Client: The target is a co-chaperonin, or possibly one domain of it, from an unclassified Caudoviricetes phage: MKRIIPLNDIMIVRLIENEAVSQGGIVLTSKSVEKSIRGEVMIANTLSFDRNGERRDPLVQAGDIVVMQSGSVGTDVSDAPDDERWIAVPEDCVYYIVKEV

The starting binder is a nanobody: QVQLQESGGGLVQAGGSLRLSCAASGSIFSNSRIGWYRQAPGKQRELVAAILIKGYLLYANSVKGRFTISRDNAANTVYLQMNSLKPEDTAVYYCNVIYRPDPYSYENYWGQGTQVTVSS

Modelled complex:
Amino acid sequence: MKRIIPLNDIMIVRLIENEAVSQGGIVLTSKSVEKSIRGEVMIANTLSFDRNGERRDPLVQAGDIVVMQSGSVGTDVSDAPDDERWIAVPEDCVYYIVKEV
Amino acid sequence: QVQLQESGGGLVQAGGSLRLSCAASGSIFSNSRIGWYRQAPGKQRELVAAILIKGYLLYANSVKGRFTISRDNAANTVYLQMNSLKPEDTAVYYCNVIYRPDPYSYENYWGQGTQVTVSS
């Protein structure tokens, strides 16, 4: 068993590359050359901060699909399973959560 | 400990179909990501299809529309229905479960693999 405990507002996200995500017949496509990337939250952040630096409840949950800015976001998680790319990313680098109702 | 066992591989003509099964020896499918990976000779193992933690289905772009992942939780079994098979689908197919017993932990389980060979 491996434990990864993110600090501050960090979450652990598995990058979705060259894959399509669907639920209920709706397909969410990862675009490898776009300005944004998608990921599955593996470990949610437990702290969130507003613009004044004060705590608020986090909105992200494990299993959520998040959309992030591509490029220099986050840090690779070398403790991720083989054949997967997980990143440690601050909440501020996450633009929004994709949910289906 | 918990073990995964794949079955259903074999030799098939291009355009044919196969159905892979992966049975778990214990109840590890809840709160888990369950997936199929494949590895062709000389290539890195790649994700083919997965059921994500919240039940979203994920497919590699190369198999989208041809492969379907499903599960039967009562049987502790996950399936991969493979239709319209192509020679480039030839690989060893592995079942994988990433089980999350608590918010900060995961356990990574792999099967031993089953060979799929698609002849032209």
């Amino acid at each position: 068993m491996k434990r990864i405990i993110p600090l501050n507002d960090i979450m652990i996200v598995r990058l979705i590359e060259n894959e399509a995500v669907s639920q209920g017949g709706i397909v969410l496509t990862s675009k490898s050359v776009e300005k944004s990337i998608r990921g599955e939250v593996m470990i949610a952040n437990t702290l969130s901060f507003d613009r004044n630096g004060e705590r608020r409840d986090p909105l992200v949950q494990a299993g959520d699909i998040v959309v992030m800015q591509s490029g220099s976001v986050g840090t690779d998680v070398s403790d991720a399973p083989d054949d997967e790319r997980w990143i440690a990313v601050p909440e501020d680098c996450v633009y929004y959560i994709v949910k289906e109702v | 400990q918990v073990q995964l066992q794949e079955s259903g591989g074999g030799l098939v003509q291009a355009g044919g179909s196969l159905r892979l099964s992966c049975a778990a020896s214990g109840s590890i499918f809840s709160n888990s990501r369950i997936g199929w990976y494949r590895q062709a000779p000389g290539k890195q193992r790649e994700l083919v299809a997965a059921i994500l933690i919240k039940g979203y289905l994920l497919y590699a772009n190369s198999v989208k529309g041809r492969f379907t992942i499903s599960r039967d939780n009562a049987a502790n079994t996950v399936y991969l229905q493979m239709n319209s098979l192509k020679p480039e689908d030839t690989a060893v197919y592995y079942c994988n479960v990433i089980y999350r017993p608590d918010p900060y932990s995961y356990e990574n389980y792999w099967g031993q693999g089953t060979q799929v060979t698609v002849s032209s």

Where do they meet?

Consultant: Numbering each chain sequentially, the binder's CDR3 loop runs along the target's first few residues and reaches Pro81 and Trp86. CDR1 and CDR2 face the strands bearing target Arg14, Glu40 and Ile65, while framework residues meet target Asp83 and Glu84. The structures are all predicted, and every effect is computed from a model's rating of the interface, not measured. Each trial is compared with the working design, the best one so far.

Client: What happens with binder Leu52 to Tyr, in CDR2?

Consultant: It is predicted to impair binding severely. The leucine rests against target Glu40, whereas with tyrosine the model cannot place the binder reliably, so there are no new contacts to interpret. The ring may simply be too large for the space. Leu52 stays.

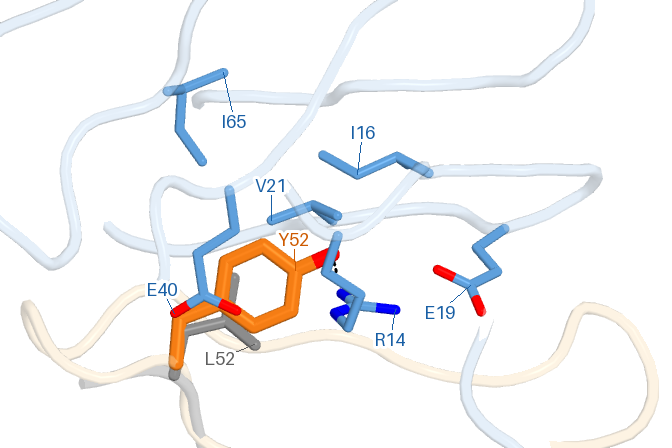
Binder Leu52 to Tyr near target Arg14, Glu40 and Ile65, with the old side chain gray, the new one orange and target residues blue. Throughout, dashed lines are the polar contacts of just the one model drawn; the text goes by what most predictions agree on, which may be fewer bonds.

Client: And binder Leu57 to Tyr, further along that loop?

Consultant: Predicted binding is essentially unchanged. Both residues make a backbone-to-backbone hydrogen bond with target Ser22. Such a bond needs no particular side chain, which probably explains the tolerance. The working design keeps leucine.

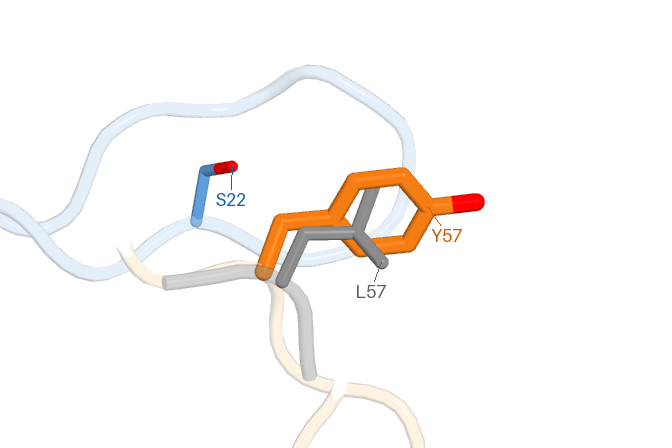
Binder Leu57 to Tyr beside target Ser22.

Client: What about its neighbour, binder Leu58 to Glu?

Consultant: This variant is more likely to bind, by the model. Leucine lies against target Ile16, Glu19 and Val21; glutamate gives up that packing and forms a salt bridge with target Arg14. Pairing with that positive charge seems worth more than the lost contacts. Glu58 enters the working design.

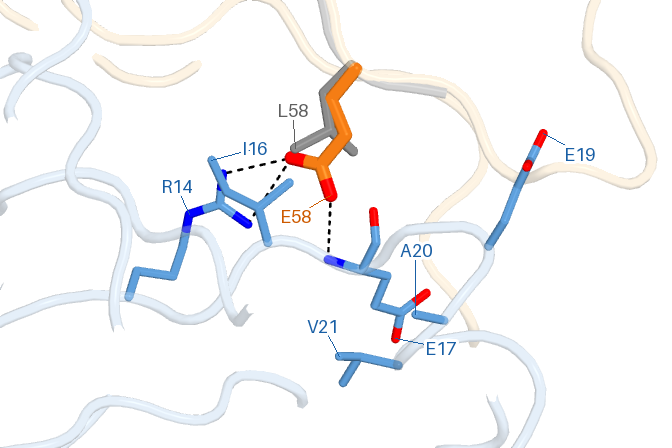
Binder Leu58 to Glu with target Arg14, Ile16, Glu19 and Val21.

Client: How does binder Pro103 to Leu fare, in CDR3?

Consultant: The model sees no real change in binding. Proline only grazes target Met42 and Ile43, and leucine only grazes Ile43, so the extra hydrophobic bulk apparently finds little to cover. Pro103 remains.

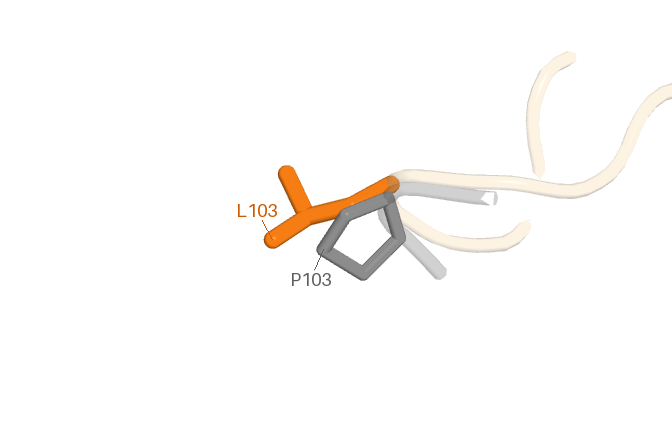
Binder Pro103 to Leu, with no target residue near enough to be drawn.

Client: Suppose the charge is reversed, binder Glu58 to Arg?

Consultant: That is predicted to impair binding. The bridge to target Arg14 gives way to one with target Glu100. Elsewhere, binder Tyr56 gains a hydrogen bond to that glutamate's backbone, and binder Ile98 loses contact with target Pro81. Salt bridges are evidently not interchangeable, and a positive side chain may sit poorly so near Arg14. Glu58 is retained.

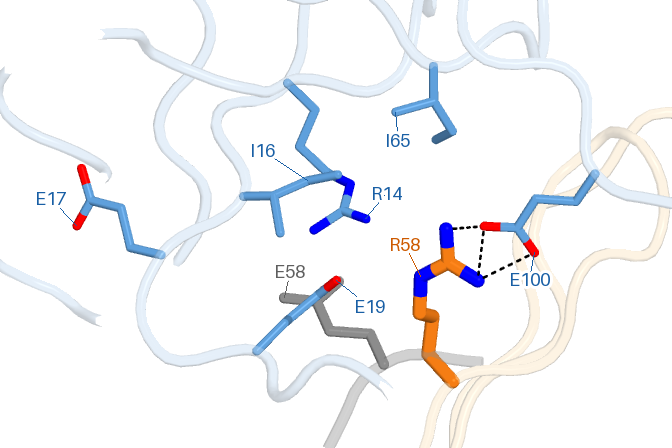
Binder Glu58 to Arg with target Arg14, Ile16 and Glu100.

Client: What does binder Tyr106 to Arg do, in CDR3?

Consultant: By the model, it makes the nanobody far less likely to bind. Tyrosine packs against target Lys2, Pro81 and Trp86, pairs backbones with Lys2 and hydrogen-bonds to the backbone of Asp79. Arginine keeps only Pro81 of these, touches Met1 and bridges to target Asp83 and Glu84. Meanwhile, binder Arg45 and Tyr37 lose their bonds to those two acids. It appears to vacate a well-fitted site and compete with its own framework. Tyr106 stays.

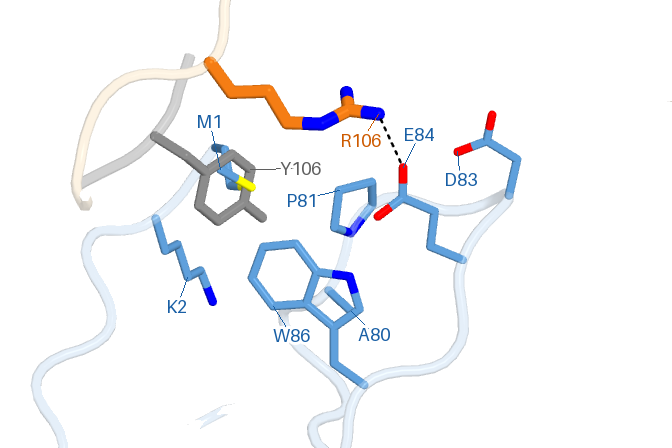
Binder Tyr106 to Arg among target Lys2, Pro81, Asp83, Glu84 and Trp86.

Client: What about binder Leu52 to Gly?

Consultant: Removing the side chain is predicted to improve binding. Glycine hardly reaches target Glu40, which leucine pressed against, but binder Arg33 now packs against target Glu84 and binder Trp110 against target Asp83. Together with the tyrosine result, this suggests a crowded spot where less bulk lets the surfaces settle together. Gly52 joins Glu58 in the working design.

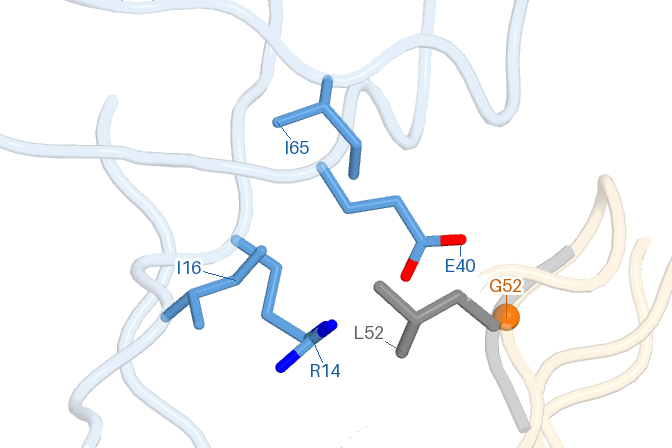
Binder Leu52 to Gly with target Arg14, Ile16, Glu40 and Ile65.

Client: And binder Glu58 to His?

Consultant: Histidine leaves the design less likely to bind, by the model. It merely brushes target Ile16 and Glu17, and the salt bridge with target Arg14 is gone, as is binder Arg33's packing against target Glu84. Glutamate does lie near the like charge of target Glu40, but its bridge seems to outweigh that cost. It stays, having outperformed leucine, arginine and histidine.

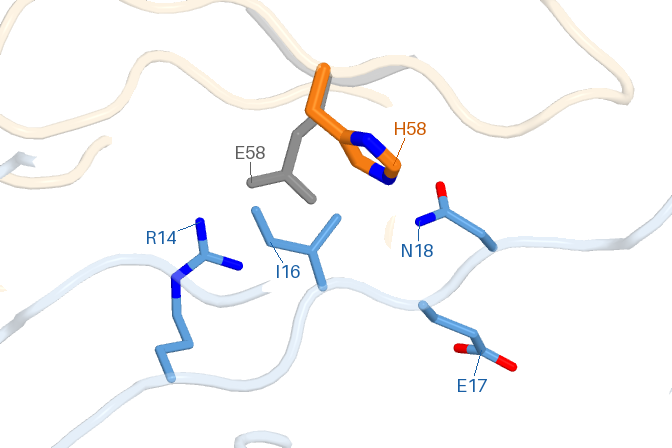
Binder Glu58 to His near target Arg14, Ile16 and Glu17.

Client: What comes of binder Arg100 to Phe, in CDR3?

Consultant: The substitution is predicted to improve binding. Arginine hydrogen-bonds to the backbone of target Met42, whereas phenylalanine packs against Met42 and Trp86. A nonpolar ring plausibly suits those hydrophobic side chains better than a charge does. Binder Arg33 also picks up a salt bridge with target Glu40 and contact with Met42, so the benefit may extend beyond the ring. Phe100 is carried forward.

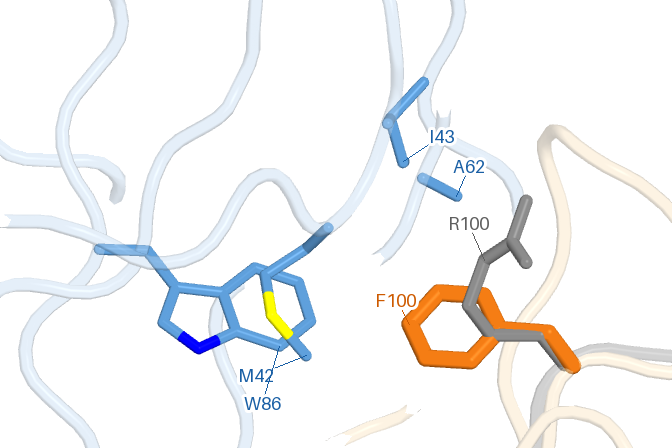
Binder Arg100 to Phe with target Met42, Ile43 and Trp86.

Client: Back in CDR2, what about binder Lys54 to Leu?

Consultant: Binding is predicted to stay about the same. Lysine hydrogen-bonds to target Gln61, touches Gly63 and bridges to Asp64, but also sits near the positive target Lys99. Leucine simply packs along Gln61 through Asp64. The added packing and relief from repulsion may offset the lost polar bonds. Lys54 is kept.

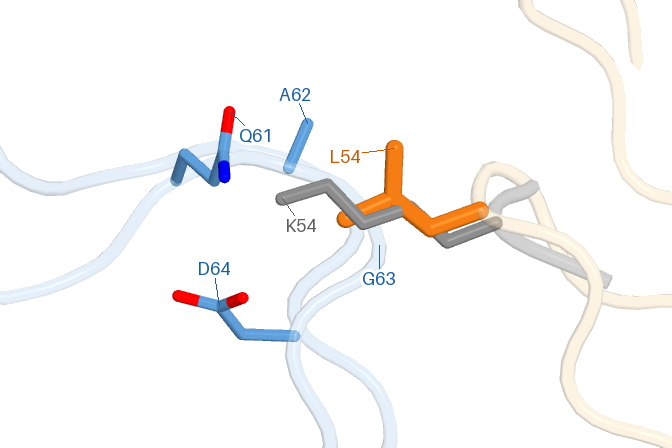
Binder Lys54 to Leu beside target Gln61, Ala62, Gly63 and Asp64.

Client: How about binder Tyr106 to Gln?

Consultant: The model predicts that it impairs binding. Glutamine still touches target Trp86, but loses tyrosine's packing against Lys2, Ala80 and Pro81 and both its hydrogen bonds. Binder Ile98 and Tyr104 shed some contacts too. With arginine also faring poorly, the likely lesson is that this site favors tyrosine's broad ring and hydroxyl over a flexible polar chain. Tyr106 remains.

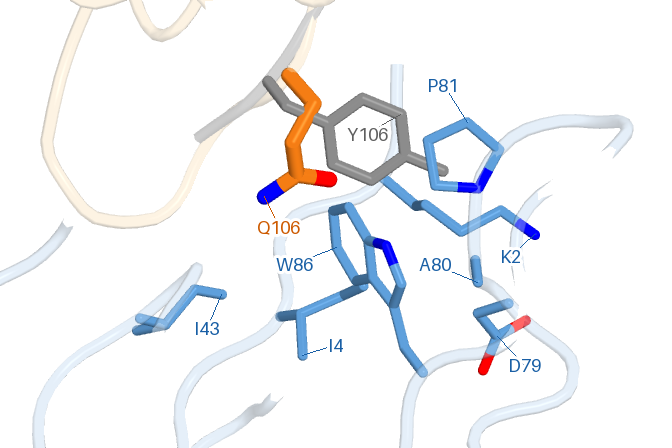
Binder Tyr106 to Gln among target Lys2, Asp79, Ala80, Pro81 and Trp86.

Client: And binder Tyr56 to Asn, in CDR2?

Consultant: It is about as likely to bind, by the model. Both side chains rest on target Ile65, so this contact does not seem to need an aromatic ring. The working design keeps Tyr56.

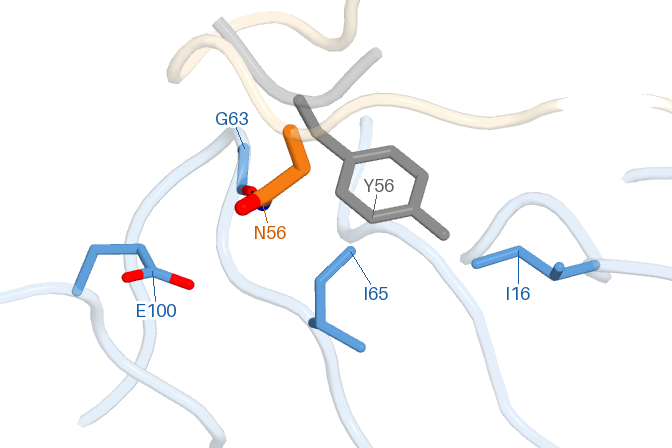
Binder Tyr56 to Asn near target Ile16, Ile65 and Glu100.

Client: What happens in CDR1 with binder Arg33 to Ser?

Consultant: There is little predicted effect on binding. Arginine bridges to target Glu40 and Glu84 and packs against Arg14, Met42 and Glu84. Serine makes only glancing contacts, and binder Tyr37 loses its hydrogen bond to Glu84. Escaping repulsion from target Arg14 might compensate, but the contacts do not really explain why so much can go. Arg33 stays.

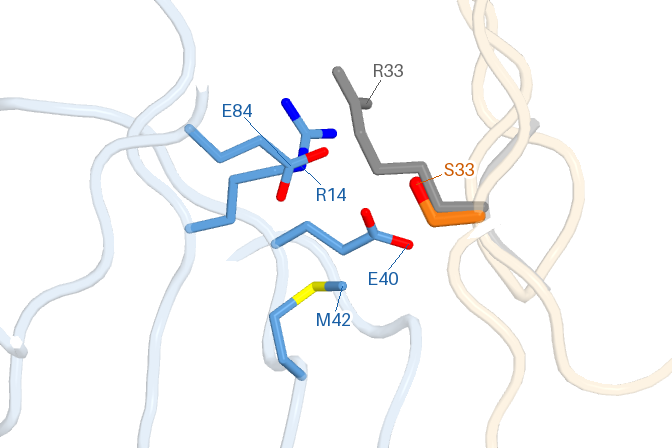
Binder Arg33 to Ser with target Arg14, Glu40, Met42 and Glu84.

Client: What about binder Lys54 to Gln?

Consultant: Predicted binding holds roughly steady. Glutamine keeps the contact with target Gly63, replaces the salt bridge to Asp64 with a hydrogen bond, and bonds to the backbone of Ala62 instead of to Gln61. Charged, polar and nonpolar residues all do similarly here, so the charge looks dispensable. Lysine remains.

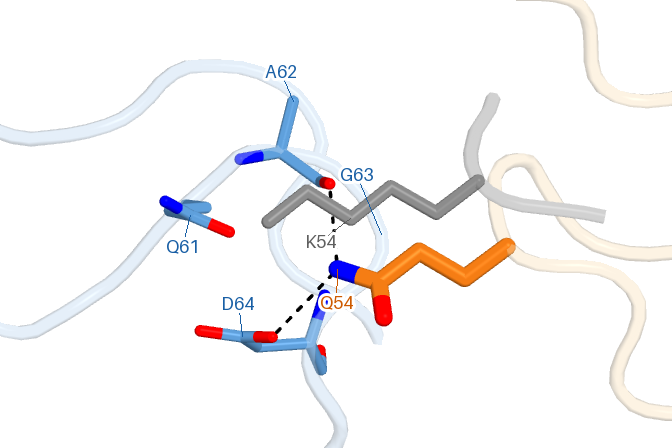
Binder Lys54 to Gln beside target Gln61, Ala62, Gly63 and Asp64.

Client: And binder Arg33 to Asp?

Consultant: That variant is much less likely to bind, by the model, which finds no trustworthy arrangement for the complex. Since serine is tolerated, losing arginine's salt bridges is unlikely to be the whole cause. More probably, a negative charge facing target Glu40 and Glu84 is repelled. The working design retains Arg33.

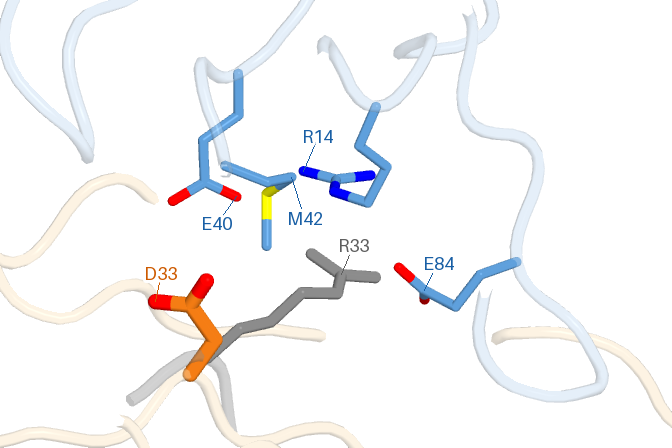
Binder Arg33 to Asp, with the variant laid onto the working design's pose, near target Arg14, Glu40, Met42 and Glu84.

Client: What does binder Tyr104 to Ala do, in CDR3?

Consultant: It leaves predicted binding much as it is. The ring's packing against target Arg3, Ile5, Pro6, Ile43 and Thr46 disappears, while the backbone hydrogen bond with target Ile4 survives. The backbone pairing may be what matters, though it is unclear why all that packing counts for so little. Tyr104 is kept.

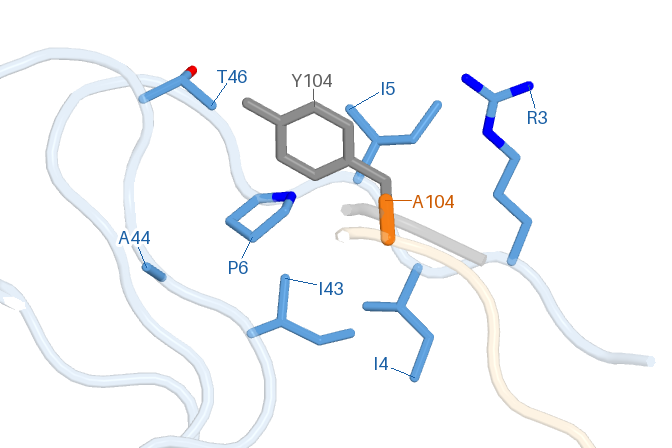
Binder Tyr104 to Ala with target Arg3, Ile4, Ile5, Pro6, Ile43 and Thr46.

Client: And binder Asp102 to Asn, in the same loop?

Consultant: No appreciable change in binding is predicted. The salt bridge with target Arg3 dwindles to a faint contact. Binder Arg33 also loses its bridge to target Glu40, while binder Phe100 gains contact with target Ile43. The Arg3 pairing seems to add little overall, and Asp102 stays.

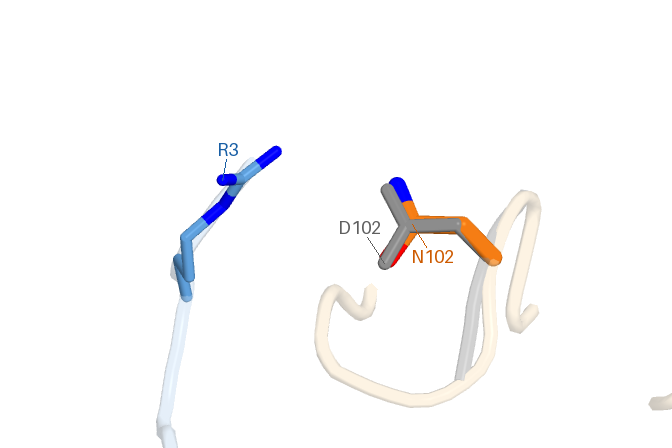
Binder Asp102 to Asn beside target Arg3.

Client: Which design comes out best overall?

Consultant: The one combining Leu52 to Gly, Leu58 to Glu and Arg100 to Phe. By the model, it is far more likely to bind than the starting nanobody, and its interface is confidently predicted, though real binding is unknown. Its sequence is: QVQLQESGGGLVQAGGSLRLSCAASGSIFSNSRIGWYRQAPGKQRELVAAIGIKGYLEYANSVKGRFTISRDNAANTVYLQMNSLKPEDTAVYYCNVIYFPDPYSYENYWGQGTQVTVSS

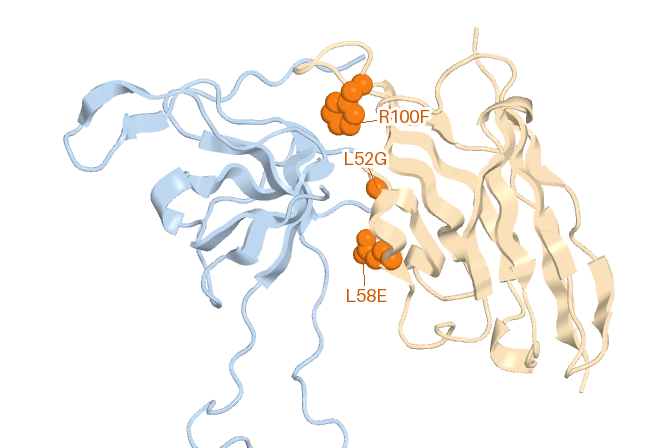
The whole final complex, with the target pale blue, the binder pale orange and side chains that differ from the start as orange spheres.

Client: So what does this target want from a binder?

Consultant: The predictions favor aromatic side chains around target Trp86: binder Phe100 covering Met42, and binder Tyr106 lying against Lys2 and Pro81 with a hydrogen bond to Asp79's backbone. They favor glutamate at binder position 58, paired with target Arg14, and minimal bulk at position 52, beside target Glu40. CDR3's backbone pairing with target Lys2 and Ile4 also looks worth preserving.

Binder positions 54, 56, 57, 102, 103 and 104 each tolerate the substitutions tried, and position 33 accepts serine, so a visible contact is not necessarily an important one. The predictions argue against a large ring at binder position 52, an acid at 33, arginine or histidine at 58, and trading Tyr106 for a flexible polar or charged side chain, even one that makes new salt bridges.